The surface this nanobody covers on antibiotic biosynthesis monooxygenase combines a helical face, rich in charged and polar side chains, with neighbouring strands that are mostly hydrophobic.

Target sequence: MLVITGFLTFRPEDRDEVLEGLHAVTELSRKDPGCIDYWWAEEIERPNTFRFFEAWESAELFEAHRAMPYEVAFNERYLPKMTGADAHIYTATDRTSAMGS

Starting nanobody: EVQLVESGGGLVQPGGSLRLSCAASRFISIFFRLYWVRQAPGKGLEWVSEISALGVYKKYPDSVKGRFTISRDNAKNTLYLQMNSLRPEDTAVYYCAAGSVLSGGDSRSVTGYRGQGTLVTVSS

The two are predicted to dock like this:
Amino acid sequence: MLVITGFLTFRPEDRDEVLEGLHAVTELSRKDPGCIDYWWAEEIERPNTFRFFEAWESAELFEAHRAMPYEVAFNERYLPKMTGADAHIYTATDRTSAMGS
Amino acid sequence: EVQLVESGGGLVQPGGSLRLSCAASRFISIFFRLYWVRQAPGKGLEWVSEISALGVYKKYPDSVKGRFTISRDNAKNTLYLQMNSLRPEDTAVYYCAAGSVLSGGDSRSVTGYRGQGTLVTVSS
């Protein structure tokens, strides 16, 4: 299981356009084969900094996701607009719910 | 900004081997496919190899398949090309490139970054 998490920062003037793009890419990414979890959230202390979390069943399925036309289009449009970024990759053995009933 | 710096070129006899390196001064490995392209004297850019962001997919044209091996070390932001069984027609300036999209078999890069190049000369 592959986990990728990090952040992207954008200029304030790009915020509304970026949010629209993030909503669209999130809806599509969650439907791709192998997607376990996928979300973006804005940092409380850093406006216009958006953290992401992705969990994929395998590196192969993650890279297939990265090649989807919608994902390529998002990256081509928005990655050049970022003013800051960082990301890390984790290999996880399993994911277990911490929520009892 | 991403900067790419190639090294490892030189003069080698036919049948010899070289290993090229490409160092990125700043790079986010999960965002970019990486490529090797080359330009022989008086010719256009020729695609030589492609590797996906995590190294799952590697591609080669028939002209180098079985002789060249692309690899990457994302922890070091470094791309490699192992070139074996070199031939005089492999003589060229070799460039590494990074981009979101690159058409296979074409030297064109849509949104890519490219280094200054390293010269490989294969001659007896």

Numbering is sequential along each chain and follows no antibody scheme. Every structure and every effect on binding described here was computed, not measured.

At the start, binder CDR1 laid I28, I30 and F31 against hydrophobic target residues and hydrogen-bonded through its backbone to target R66. CDR2 surrounded target E63, bonding to it through its own backbone and the S52 side chain. All mutations below are in the binder, and each variant was compared with the current lead, initially the starting design.

## Variant 1: V101Q+G112Y

In CDR3, V101 only grazed target V72, and G112 had no lasting contact. In this model, V101Q+G112Y appeared to leave the binder no better or worse at binding, so neither was kept. Q101 stayed peripheral, while Y112 hydrogen-bonded to the backbone of target N75 and E76 and lay against E76 and P80. Binder F31 lost its contact with target L79, which may have cancelled the gain.

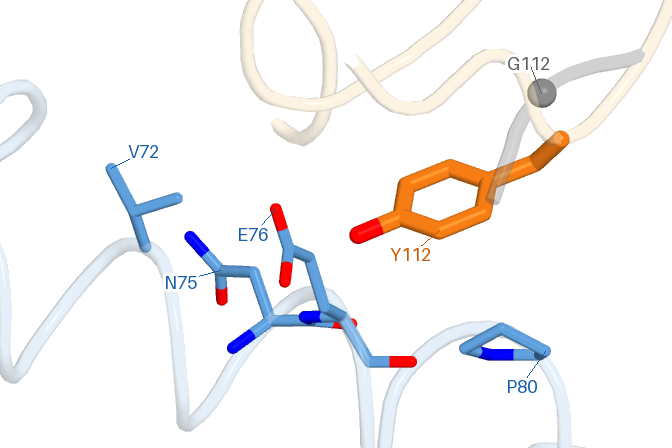
G112Y near target V72, N75, E76 and P80, with the old binder laid onto the new pose (old side chain gray, new one orange, target residues blue). Throughout, dashed lines are the polar contacts of just the one model drawn; the text counts only contacts that most of the models share.

## Variant 2: F31L+G55S

F31 in CDR1 rested on target L8 and L79, and G55 in CDR2 skimmed target E63. The pair was expected to leave the complex about as strong, and the lead stood. L31 kept target L79 and the backbone bond to R66 but no longer reached L8, while S55 behaved like the glycine. A smaller hydrophobic residue seemed adequate at 31.

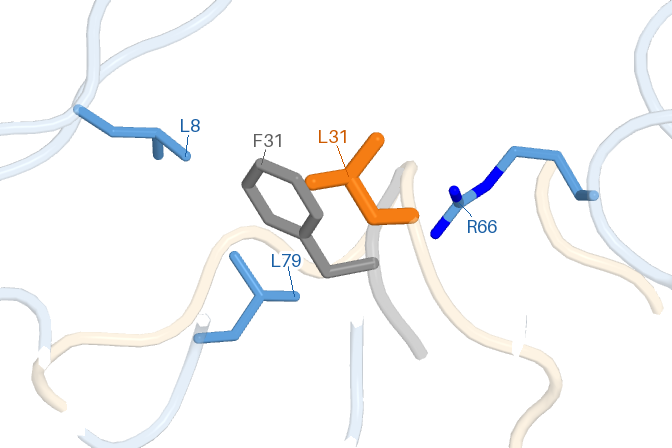
F31L with target L8, R66 and L79.

## Variant 3: F31N+S100T

This changed the same phenylalanine along with CDR3 S100, which lightly touched target V72, N75 and E76. Predicted binding was diminished, and both were dropped. The binder could not be placed reliably, leaving no new contacts to read. A polar amide plausibly suited the target's leucines poorly, although S100T may have contributed.

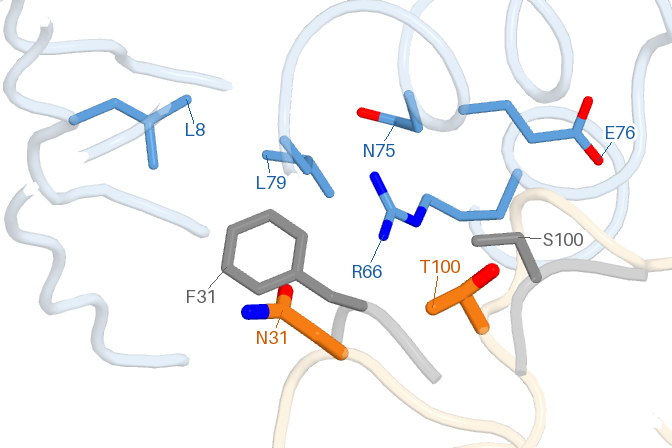
F31N+S100T with target L8, R66, N75, E76 and L79.

## Variant 4: L34M+V101Q

L34 in CDR1 made no consistent contact, and V101 sat at the edge of target V72. Modelled binding appeared neither better nor worse, so the lead stayed. M34 remained off the interface and Q101 still just brushed V72, which probably explains the indifference.

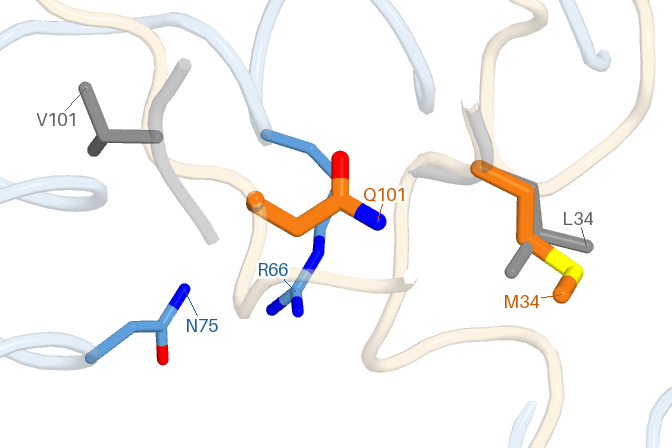
L34M+V101Q with target R66 and N75, the old binder laid onto the new pose.

## Variant 5: F31W+L54R

Both residues were in the interface, F31 on target L8 and L79, and CDR2 L54 on target F62 and E63. F31W+L54R was expected to weaken the complex greatly and was discarded. No trustworthy pose emerged. Tryptophan may have been too bulky, or arginine costly to bury beside target F62 despite the nearby glutamate.

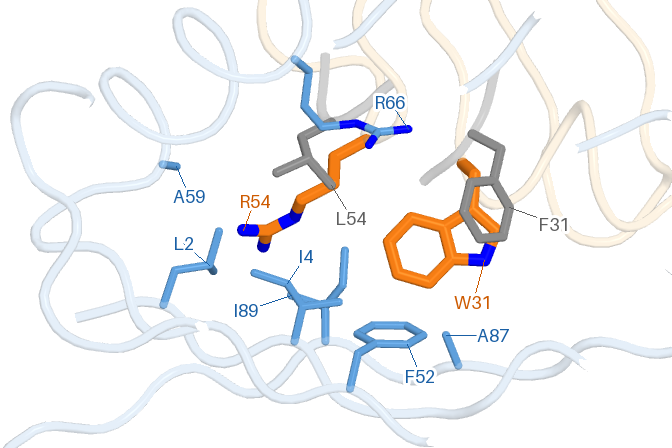
F31W+L54R with target L2, I4, F52, A59, R66, A87 and I89.

## Variant 6: R33Y+S100F

R33 in CDR1 grazed target A67, and S100 had only its light contacts around target N75. Predicted binding was enhanced, making this the current lead. F100 nestled against target N75, E76, L79 and P80, whereas Y33 only skirted E63, R66 and A67. Binder I30 gained target F62, and binder A53 lost its backbone bond to E63.

The phenyl ring probably covered surface that serine could not. Removing a positive charge near target R66 may also have helped, and the two effects were not separated.

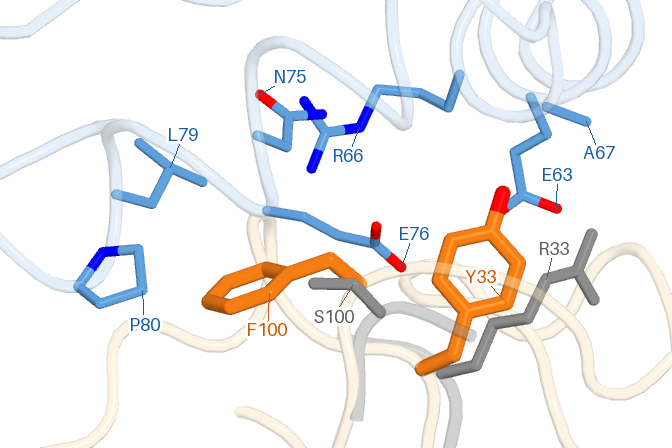
R33Y+S100F with target E63, R66, A67, N75, E76, L79 and P80.

## Variant 7: Y33I+A53P

Y33 lay loosely by target E63, R66 and A67, and CDR2 A53 scarcely reached E63. In the model, Y33I+A53P appeared to make a better binder, and both were carried forward. P53 pressed against E63, while I33 made no lasting contact. Binder I30 lost target F62 and its bond to R66, and binder F31 lost target M82. Proline may have stiffened CDR2 in a useful shape, but the contacts alone do not explain the gain.

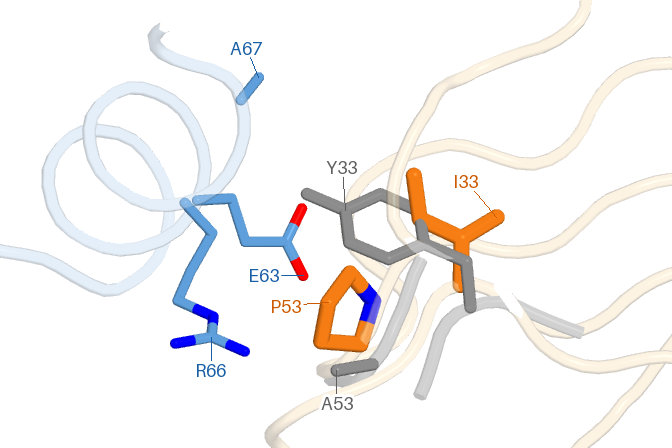
Y33I+A53P with target E63, R66 and A67.

## Variant 8: F100N+D106L

F100 covered target N75, E76 and L79, while D106, also in CDR3, was off the interface. These mutations were expected to weaken the complex and were not kept. N100 made only glancing contacts, and L106 made no steady ones. Binder F31 lost its bond to target R66, and binder L54 replaced P53 against target E63. Losing the ring's hydrophobic surface was the likelier cause.

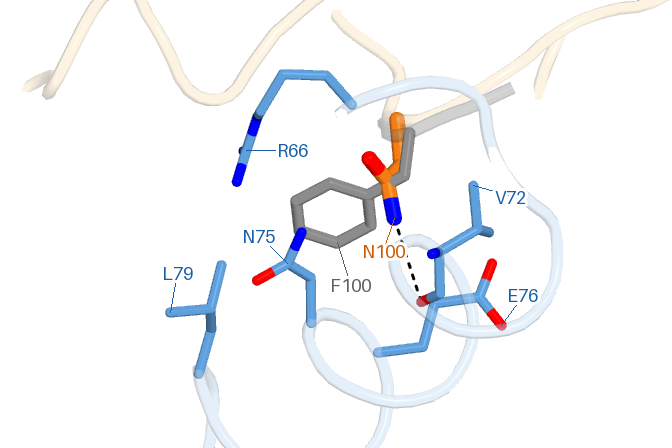
F100N with target R66, V72, N75, E76 and L79.

## Variant 9: L54W+Y113V

L54 sat on target A59 and F62, its backbone bonded to E63, and CDR3 Y113 brushed target P80. Computed binding was sharply diminished, so the lead held. The pose was too uncertain to interpret. An indole may not have fitted the leucine's space, though Y113 could also have been supporting CDR3.

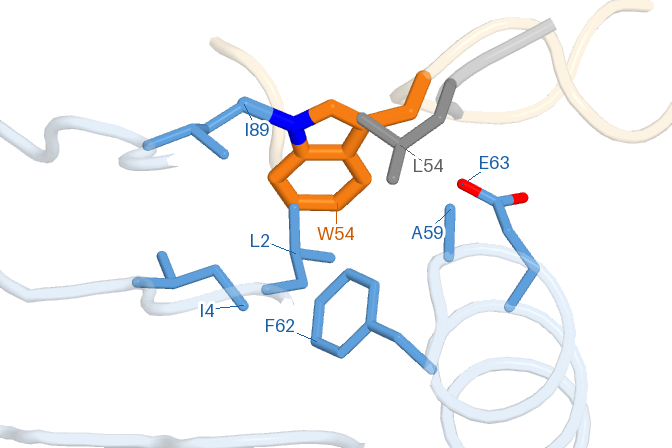
L54W with target L2, I4, A59, F62, E63 and I89.

## Variant 10: G55Y+F100H

In the current lead, the G55 backbone bonded to target E63, and F100 lay on target N75, E76 and L79. The modelled binder appeared far worse with this pair, which was rejected. Y55 lost that bond, H100 packed against N75 alone, and binder V101 loosened from target V72. The smaller, more polar histidine probably served L79 poorly, and tyrosine may have disturbed the CDR2 turn.

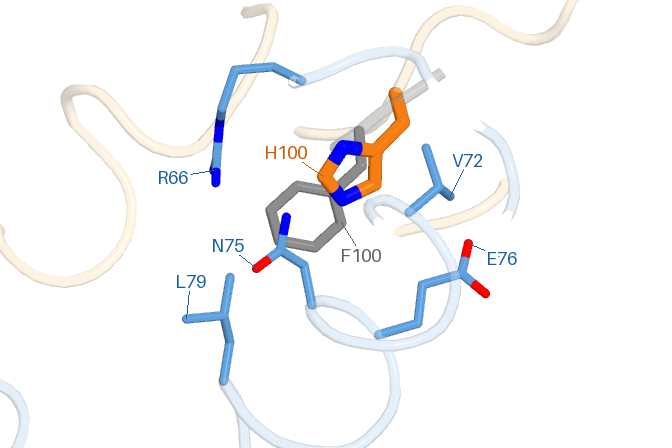
F100H with target R66, V72, N75, E76 and L79.

## Variant 11: I28D+F100R

I28 in CDR1 lay along target strand residues A85, D86 and A87, and F100 occupied its helical patch. I28D+F100R was expected to weaken the complex severely and was set aside. No dependable pose was found. Both mutations put charge where hydrophobic side chains had packed, and aspartate may also have been repelled by target D86.

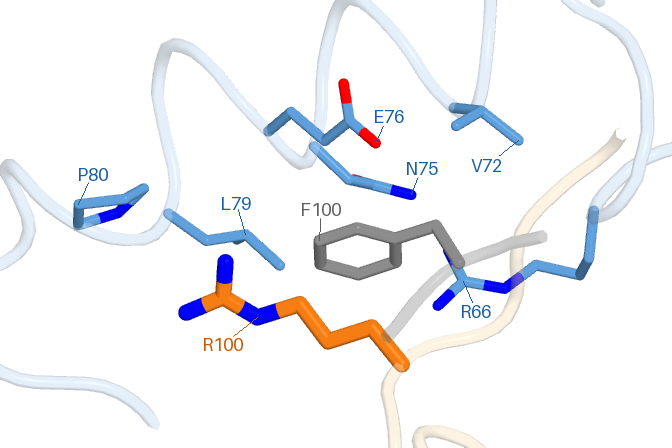
F100R with target R66, V72, N75, E76, L79 and P80.

## Variant 12: L102P+T111K

Neither CDR3 residue touched the target consistently. Predicted binding was enhanced, and the variant became the current lead. P102 and K111 made no steady contacts either, so the interface offers no explanation. Proline restricting the loop's motion is one possibility.

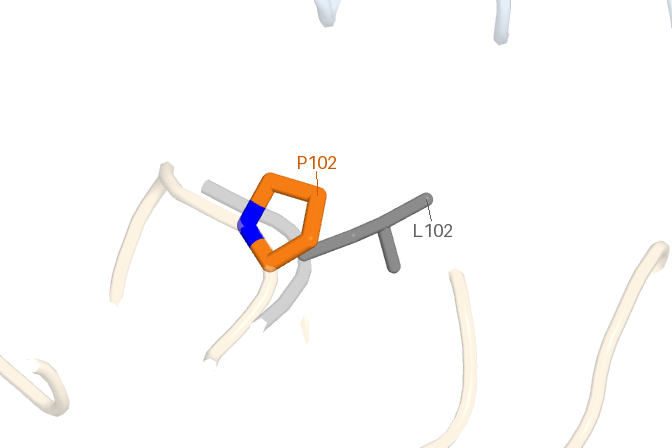
L102P, with no target residue close enough to be drawn.

## Variant 13: I33Y+V101G+V110S

I33 in CDR1 and V110 in CDR3 lacked stable contacts, and V101 skimmed target V72 and E76. In this model, the three changes appeared to improve binding, and all were kept. Y33 again lightly touched target E63, R66 and A67, G101 grazed V72, and S110 stayed clear.

The larger shifts were in CDR1. Binder I30 regained its backbone bond to target R66 and traded target I4 for A87 and I89, while binder I28 left A87 and F31 left target F52. The benefit may therefore have been indirect.

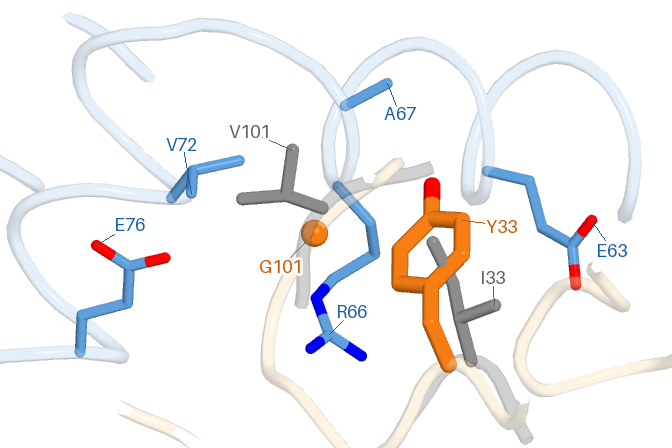
I33Y+V101G with target E63, R66, A67, V72 and E76.

## Variant 14: P53H+F100S

P53 now only brushed target E63 and R66, while F100 spanned target N75, E76, L79 and P80. The pair was expected to weaken the complex greatly, leaving the lead in place. H53 leaned on R66, and S100 kept only faint contacts. Binder G55 gained a backbone bond to target E63, but F31 lost its bond to target R66 and L54 left target A59. Removing the phenyl ring again looked costly, though losing the proline may have added to it.

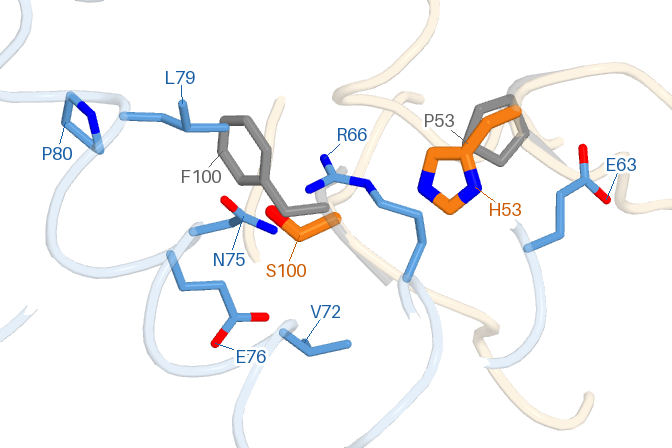
P53H+F100S with target E63, R66, V72, N75, E76, L79 and P80.

## Variant 15: I30L+S52M

I30 rested on target A87 and I89, and binder S52 hydrogen-bonded to target E63. Predicted binding was diminished, and neither was kept. L30 held its backbone bond to target R66 but moved onto I4 and F62, and M52 lay against target E63, R66 and A67 without the serine's bond. Other contacts came and went, the losses including binder F31's bond to R66. The added packing apparently did not repay what was disrupted.

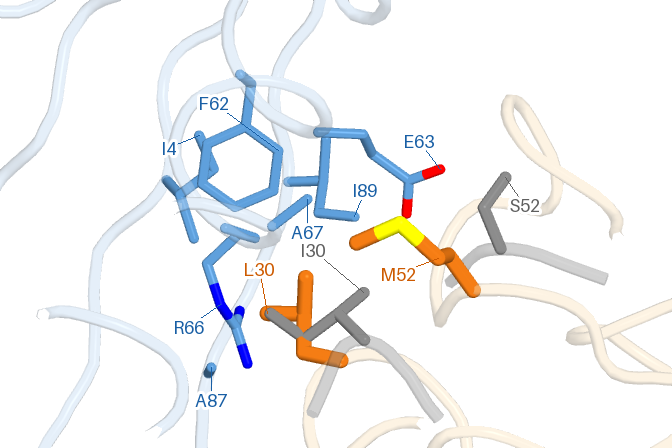
I30L+S52M with target I4, F62, E63, R66, A67, A87 and I89.

## Variant 16: L54Y+G101K

L54 fitted against target A59, F62 and E63, and G101 just reached target V72. In the model, L54Y+G101K appeared to leave binding far worse, and it was dropped. Y54 kept A59 and E63 but exchanged F62 for target L2 and I89, while K101 lay on V72. Binder G55 gained a backbone bond to target E63, but Y57 lost its contact there and I30 lost target A87. The larger ring may have unseated its neighbours, although the lysine could share the blame.

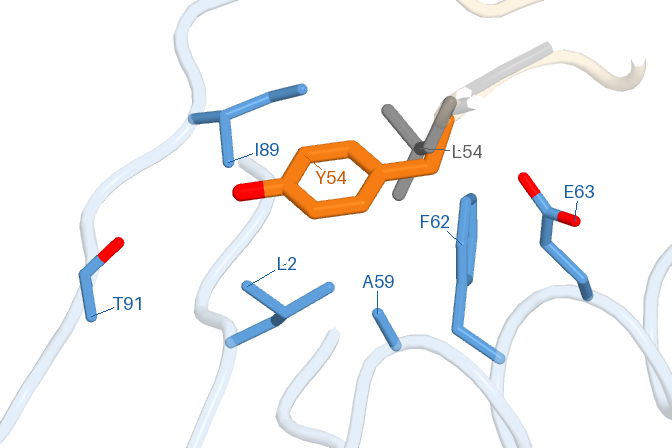
L54Y with target L2, A59, F62, E63, I89 and T91.

## What this target wants

The best design was variant 13, predicted to bind far better than the start and modelled with a confident interface. It carried R33Y+A53P+S100F+V101G+L102P+V110S+T111K.

Final sequence: EVQLVESGGGLVQPGGSLRLSCAASRFISIFFYLYWVRQAPGKGLEWVSEISPLGVYKKYPDSVKGRFTISRDNAKNTLYLQMNSLRPEDTAVYYCAAGFGPSGGDSRSSKGYRGQGTLVTVSS

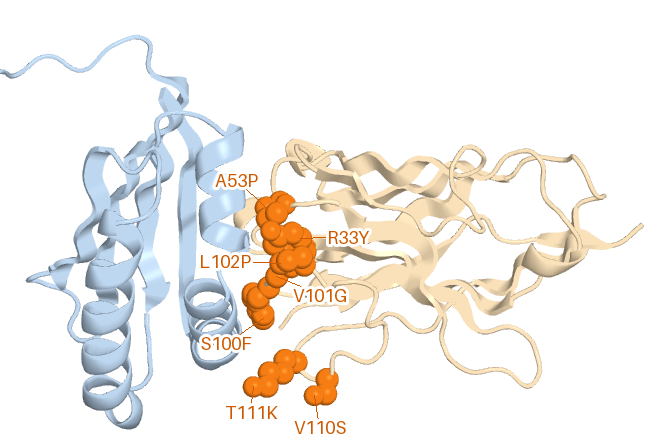
The whole final complex, with the target pale blue, the binder pale orange and side chains that differ from the start as orange spheres.

The predictions favored hydrophobic contacts around a hydrogen-bonded centre. In CDR1, that meant I28 on target A85 and D86, I30 on target A87 and I89, and F31 on target L8, L79 and M82, with backbone bonds to target R66. Leucine was tolerated at 31. In CDR2, it meant a small hydrogen-bonding residue at 52 and the L54 and V56 backbones holding target E63, with Y57 alongside and a leucine-sized side chain at 54 against target F62. In CDR3, it meant phenylalanine at 100, across target N75, E76, L79 and P80. Prolines at binder 53 and 102 accompanied gains, and P102 ended up against target A67.

The predictions disfavored small, polar or charged residues at 100, arginine or large aromatics at 54, asparagine or tryptophan at 31, aspartate at 28, and bulk at 52 or 55. Every variant combined mutations, so the recurring patterns at 54 and 100 are the best supported.